Researcher: The target is holo-[acyl-carrier-protein] synthase from Brockia lithotrophica.

Target sequence: MHIPLAVVGIGVDIVDNRRISEILARKPKLVARLLAPCEREQFPDEPRRQGEFLAGRFALKEATAKALGTGIGGRLRFHDVRVFRTPSGAPLVELSPEARRRFPVLLYATLSHERNYSVAFVLALRIDGSGTSDEA

Starting minibinder: MFEIFRRLLEERRAERELERYADRAEAILDRLERAPESERGRLKKELAEMLNGYVRVLKSGRIRDPRKRQRYIRQIIRLMERLERIMRRR

The predicted pose of the binder on its target:
Amino acid sequence: MHIPLAVVGIGVDIVDNRRISEILARKPKLVARLLAPCEREQFPDEPRRQGEFLAGRFALKEATAKALGTGIGGRLRFHDVRVFRTPSGAPLVELSPEARRRFPVLLYATLSHERNYSVAFVLALRIDGSGTSDEA
Amino acid sequence: MFEIFRRLLEERRAERELERYADRAEAILDRLERAPESERGRLKKELAEMLNGYVRVLKSGRIRDPRKRQRYIRQIIRLMERLERIMRRR
Repeated sequence: MHIPLAVVGIGVDIVDNRRISEILARKPKLVARLLAPCEREQFPDEPRRQGEFLAGRFALKEATAKALGTGIGGRLRFHDVRVFRTPSGAPLVELSPEARRRFPVLLYATLSHERNYSVAFVLALRIDGSGTSDEA
Repeated sequence: MFEIFRRLLEERRAERELERYADRAEAILDRLERAPESERGRLKKELAEMLNGYVRVLKSGRIRDPRKRQRYIRQIIRLMERLERIMRRR
């Protein structure tokens, strides 16, 4: 890689799977609030897996917001952070087109499901415009 | 003249800080590979602290040499990639 990079930030979030399951049981609209339409095909059919799935997505989205130096809301909404998986199974985090214009970043993400917790780390980098050489 | 010398000293101090954070992060990753479930939460919190410290130093601007700065950015990318592999395999 020869393109210079700069660090934007890092975010970590930890979510109790059981709390997500309890909220989902009372408020099934949580699925649509958390997941953008393009993400919903991934939502598991088996109810026992649904809480852990949503907890992981919530953790990744929160960690992304933290890495960008913002919270979820205003400038970055849950639907602006879209989570998929690479062929190797690693999380792939993408921003909506609108959010990409505000945050032109590269994202490195990890997600772990412990017995009762989902843990996410997100590193945000950008191409270093401030460090561009004087090539004239 | 004193400015140039001062900046070199600041850069060397920042490099030592980055190396310490990276060494600690690698030690925590080594422990995570072997840790029982009861310890993994604590270790991940400690790792977050080291990675946050590392990022804070990189953002401080004290690493003025562009080639050094890129080496340290690549180092934290490698730490993140290692973390992903550990978390996926477990």

Modeller: All structures and binding effects discussed here are inferred by computation, not observed.

Researcher: The first step mutates the binder's third helix with I76L and E84V. What happens?

Modeller: The pair underperforms the starting design in silico. L76 keeps isoleucine's contact with target L123, but V84 reaches only target T110, where the longer glutamate also met A90. Binder L47 loses target F121 too. The start remains our reference.

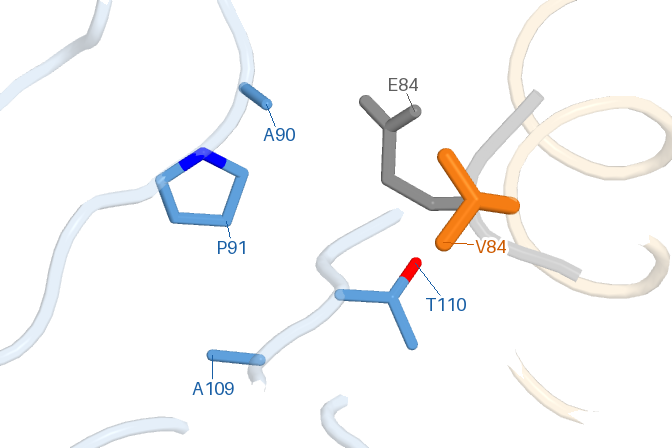
E84V near target A90 and T110, with the old side chain gray, the new one orange and target residues blue. Each close-up shows one of several predicted models, with close polar atoms joined by dashes; the discussion ignores those that don't recur across predictions.

Researcher: What about R40K and K59Y, in helix 2?

Modeller: That variant is predicted to bind far worse, and cannot be placed reliably. R40 had a salt bridge to target E114, while K59 lay against target V7 and V8, hydrogen-bonding to V8's backbone. Disturbing either could be responsible.

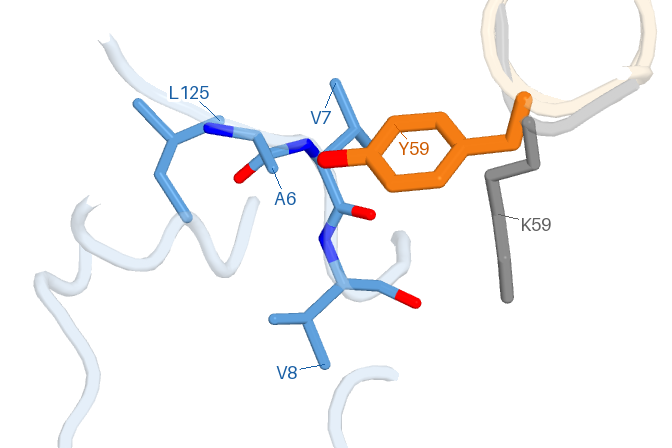
K59Y near target V7 and V8, with the variant laid onto the earlier pose.

Researcher: And K45L, R69I and I77M?

Modeller: They make a poorer predicted binder. L45 picks up target I14, and I69 grazes L5 instead of D128. M77 keeps target L125 but loses Y108, and binder Q70 loses its hydrogen bond to L5's backbone. Those losses may outweigh the added hydrophobic contact.

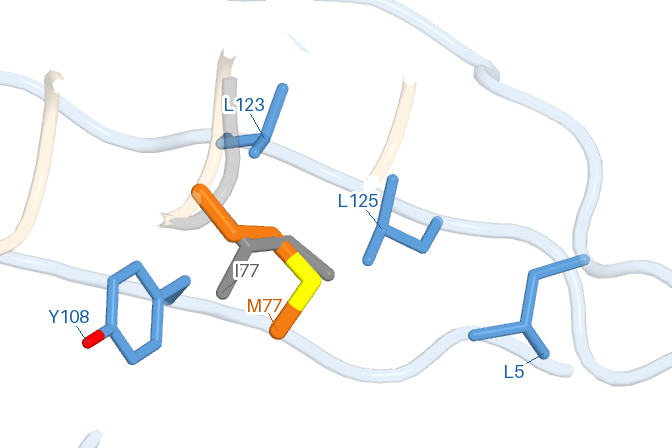
I77M beside target Y108 and L125.

Researcher: How does N52Q do alone, in helix 2?

Modeller: It outperforms the reference in silico and replaces it. Both amides rest against target I10. Glutamine's extra methylene may fit that hydrophobic side chain more comfortably, but the contacts show no clear cause.

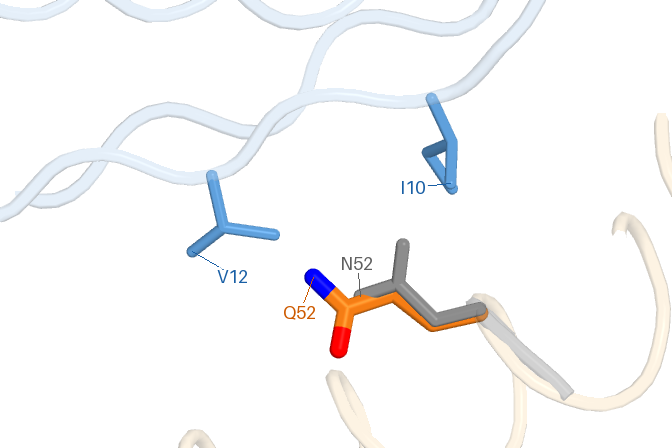
N52Q beside target I10 and V12.

Researcher: What does E84N do on that background?

Modeller: It is predicted to bind worse. Glutamate spans target A90, P91 and T110 here, whereas the shorter, uncharged asparagine touches only T110.

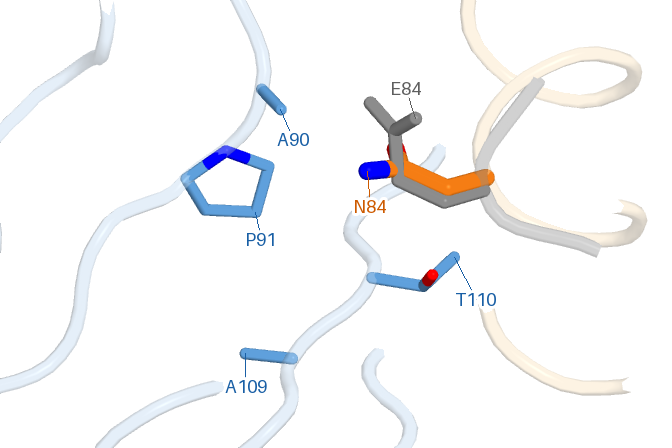
E84N near target A90, P91 and T110.

Researcher: And K44L, in helix 2?

Modeller: This is a better predicted binder, and becomes the reference. Lysine hydrogen-bonded to target S112 and formed a salt bridge with E114. Leucine gives up both, but still touches E114 and V119 and adds F121. Covering that hydrophobic patch appears to be worth more than the polar bonds.

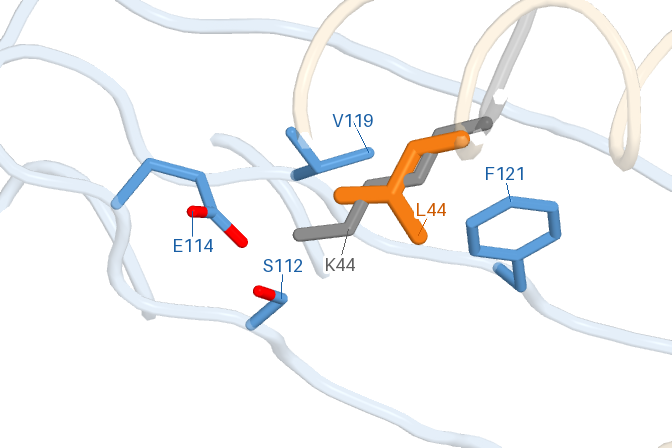
K44L among target S112, E114, V119 and F121.

Researcher: With L44 in place, how does E84N fare?

Modeller: It underperforms in silico. This time asparagine retains target A90 and T110, and adds hydrogen bonds to T110 and the backbone of A109. The contacts don't explain the decline, and show that extra hydrogen bonds guarantee nothing.

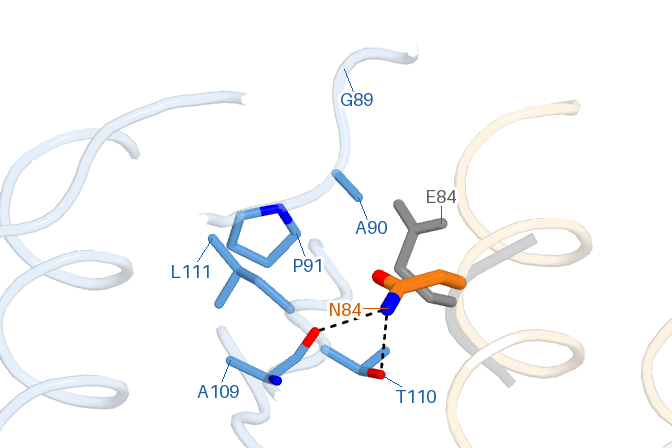
E84N near target A90, A109 and T110.

Researcher: Suppose E84N comes with R20E and I63V?

Modeller: The result is a poorer predicted binder. Positions 20, in helix 1, and 63, in a loop, make no lasting target contact before or after. N84 forms the same hydrogen bonds but loses target A90.

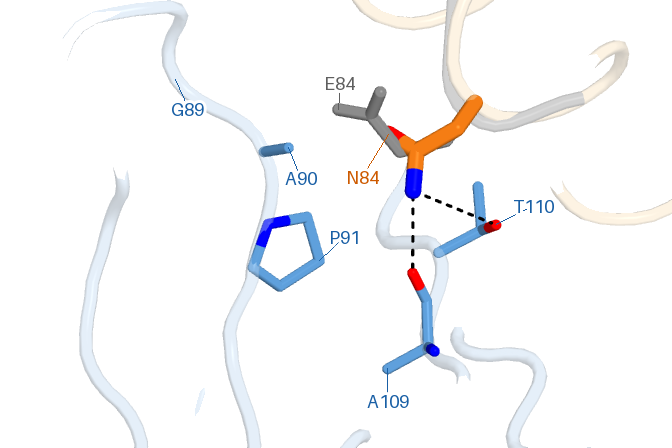
E84N beside target A90, A109 and T110.

Researcher: What about L47M, I73F and R90V?

Modeller: Predicted binding is far worse, with no dependable pose. L47 touched target F121, and the binder's terminal R90 hydrogen-bonded to the backbone of target H113. I73 nestled among target L5, A6, V7 and L125, where a phenyl ring might be too bulky, though this step cannot single it out.

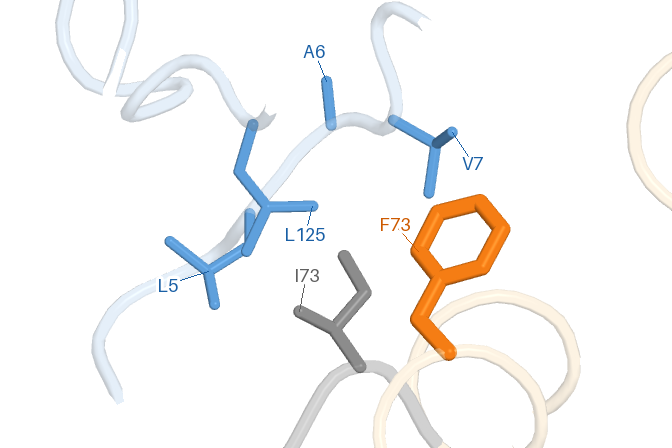
I73F near target L5, A6, V7 and L125.

Researcher: Next come L83N, E84N and M87E, all in helix 3.

Modeller: Together they outperform the reference in silico, and all three carry forward. L83 lay against target T110 and F121; N83 leaves F121 and hydrogen-bonds to T110 and S112. E87 adds a hydrogen bond to S112, which methionine merely touched. N84 bonds to T110 and the A109 backbone. This polar cluster plausibly suits the target strand's hydroxyl groups. Since E84N alone was unfavorable, the gain seems to need one or both neighboring mutations.

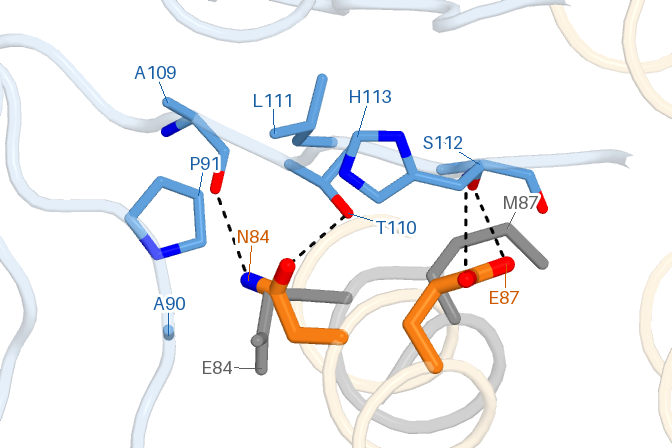
E84N and M87E along target A109, T110 and S112.

Researcher: How about A48K with E87A?

Modeller: That is a far poorer predicted binder. K48 keeps alanine's contacts with target V12 and F121, but brings a long, charged side chain to a hydrophobic spot. A87 cannot hydrogen-bond to target S112, and N83 loses its bond there too. Either mutation could be costly.

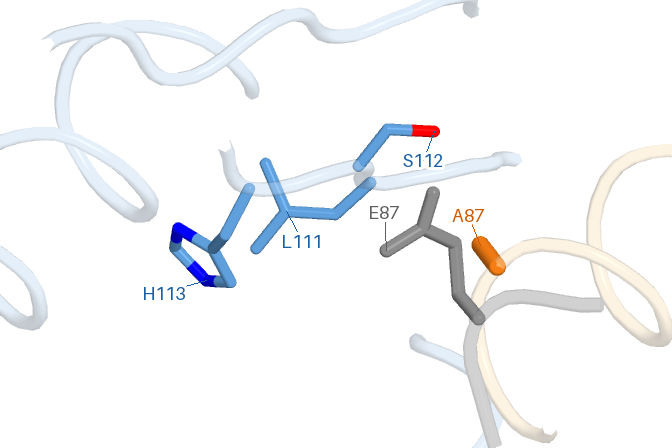
E87A beside target S112.

Researcher: And S38E with L47M, in helix 2?

Modeller: Predicted binding is about the same, so the reference stays. S38 only brushed target R115, and E38 has no stable contact. Methionine meets target F121 as leucine did, suggesting L47M was not the main trouble in its earlier combination.

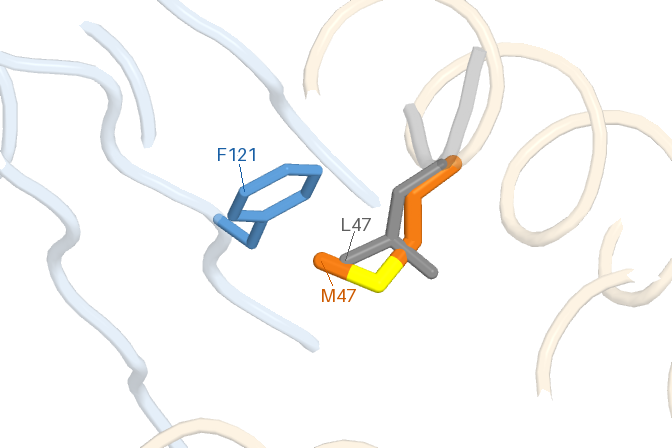
L47M next to target F121.

Researcher: What do I77W and N84F do?

Modeller: They underperform by a wide margin in silico. W77 trades target Y108 for L5 and L125. F84 touches target G89, A90 and T110, but its ring cannot make asparagine's hydrogen bonds. Lost polar pairing and added bulk are both plausible causes.

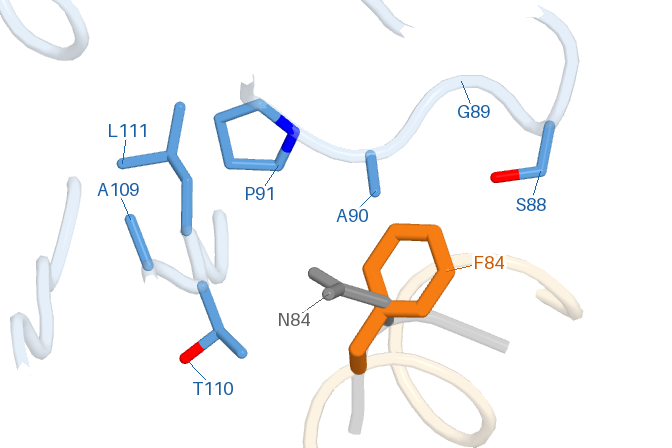
N84F near target G89, A90, A109 and T110.

Researcher: What about S38Y and N83H?

Modeller: The variant performs about level with the reference in silico and is not kept. Y38 finds no steady partner. H83 loses the hydrogen bond to target T110, but keeps the one to S112 and gains contact with F121, perhaps an even trade.

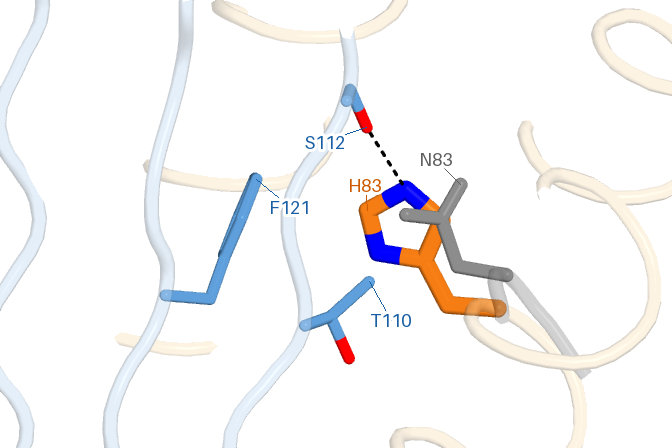
N83H among target T110, S112 and F121.

Researcher: And K59R with N84R?

Modeller: This pair is predicted to bind far worse. R59 preserves lysine's contacts with target V7 and V8, including the backbone bond. R84 still touches target A90 and T110 but loses asparagine's hydrogen bonds, and binder E87 lets go of its bond to S112. That points toward position 84, without isolating it.

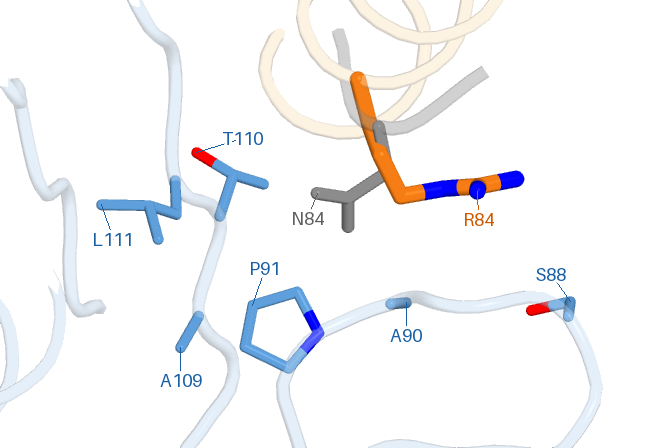
N84R near target A90, A109 and T110.

Researcher: How do E15M and G41L fare?

Modeller: They give a better predicted binder, our new reference. Position 15, in helix 1, has no persistent target contact either way. In helix 2, glycine only skimmed target E114, while L41 rests against E114 and Y117, and binder L44 regains F121. Filling that space is the likelier explanation, although neither mutation appears alone.

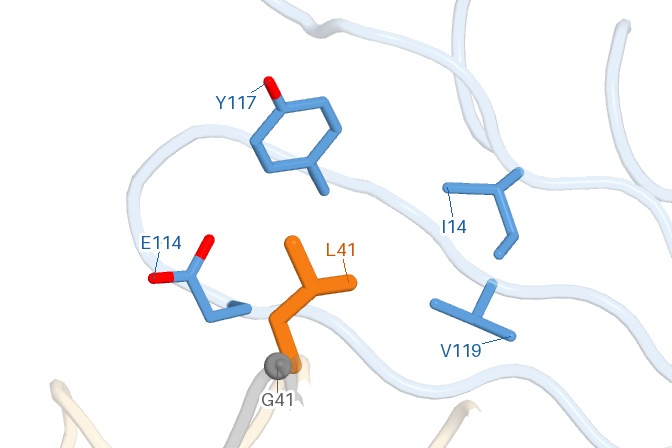
G41L beside target E114 and Y117.

Researcher: What about A48Y by itself?

Modeller: It underperforms in silico. Tyrosine adds target T110, V119 and A120 to alanine's V12 and F121. However, binder L44 loses V119 and F121, and L47 loses F121. The ring seems to displace its neighbors, so a small residue probably fits best.

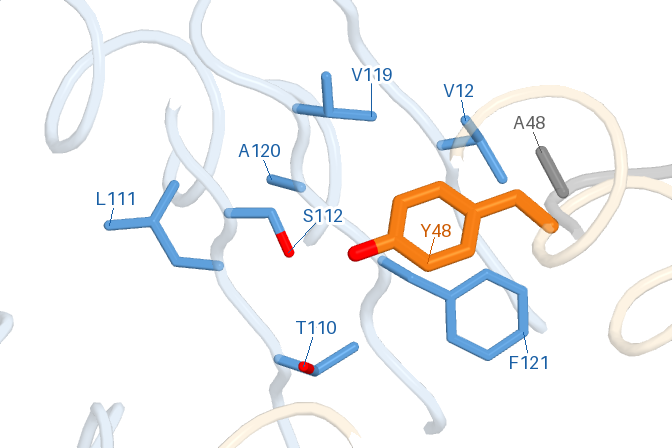
A48Y among target V12, T110, V119 and F121.

Researcher: And R88A, at the end of helix 3?

Modeller: Predicted binding is essentially unchanged, and the reference stands. Arginine hydrogen-bonded to the backbone of target S88, which alanine only grazes. That bond appears dispensable.

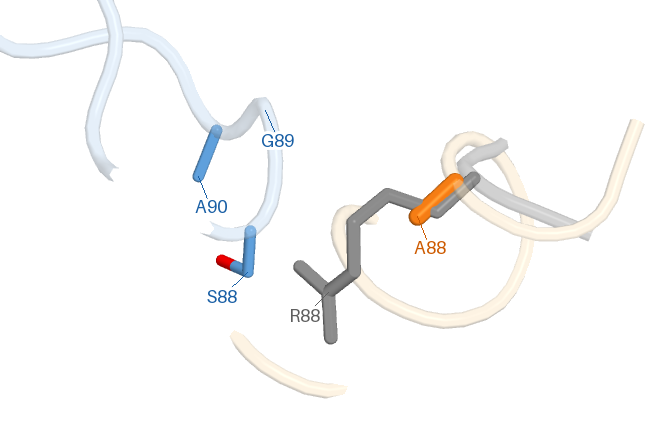
R88A near target S88.

Researcher: What happens with R7K, L51H and E87L?

Modeller: They make a far poorer predicted binder. Binder position 7 has no regular target contact as either residue. H51 keeps target F121 and adds I10, but puts a polar ring against hydrophobic side chains. L87 still touches target S112, yet loses glutamate's hydrogen bonds to it and to the H113 backbone. Either interface change could contribute.

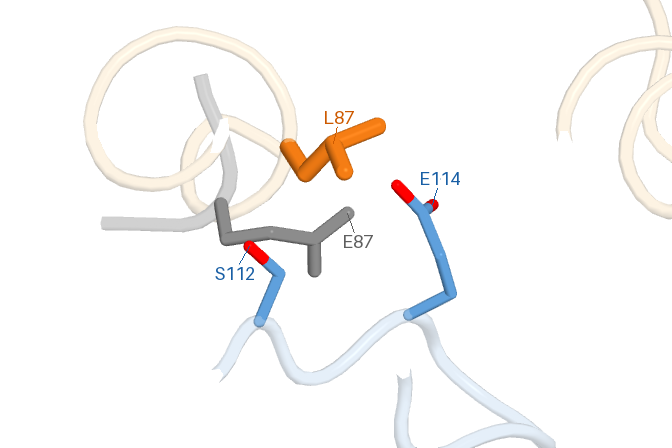
E87L near target S112 and E114, with the old binder laid onto the new pose.

Researcher: Which design comes out on top?

Modeller: The one carrying E15M, G41L, K44L, N52Q, L83N, E84N and M87E. It is predicted to bind far better than the start, with a confidently modelled interface.

Its sequence: MFEIFRRLLEERRAMRELERYADRAEAILDRLERAPESERLRLLKELAEMLQGYVRVLKSGRIRDPRKRQRYIRQIIRLMERNNRIERRR

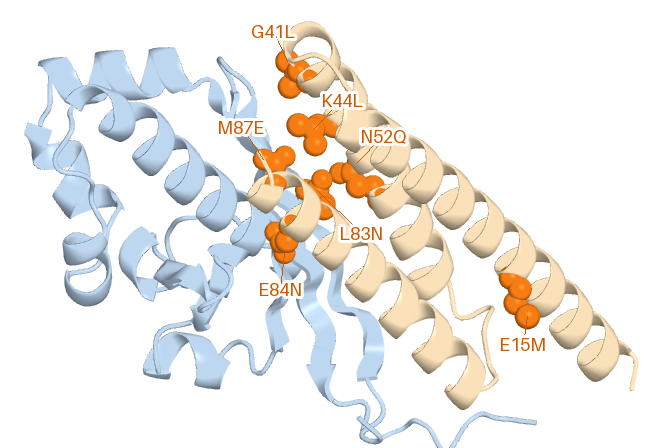
The final complex, with the target pale blue, the binder pale orange and side chains that differ from the start as orange spheres.

Researcher: So what does this target want from a binder?

Modeller: The predictions favor hydrophobic cover from helix 2: binder L41 against target Y117, L44 over V119 and F121, and L47, a small A48 and L51 around F121. Position 47 seems to tolerate methionine, and glutamine is preferred to asparagine at 52, beside target I10. Binder V55, L58, K59 and I73 line the target strand from L5 to I10, while I77 meets Y108 and M80 spans T110 and F121.

Near target A109 through H113, they favor hydrogen-bonding side chains: binder N83, N84 and E87 as a group, with histidine apparently acceptable at 83. Positions 38 and 88 seem to matter little.

They disfavor tyrosine at 48, and asparagine at 84 without its polar neighbors. On weaker evidence, from combined mutations, they also argue against lysine at 48, histidine at 51, aromatic rings at 59, 73 or 77, large side chains at 84, and nonpolar replacements for E87.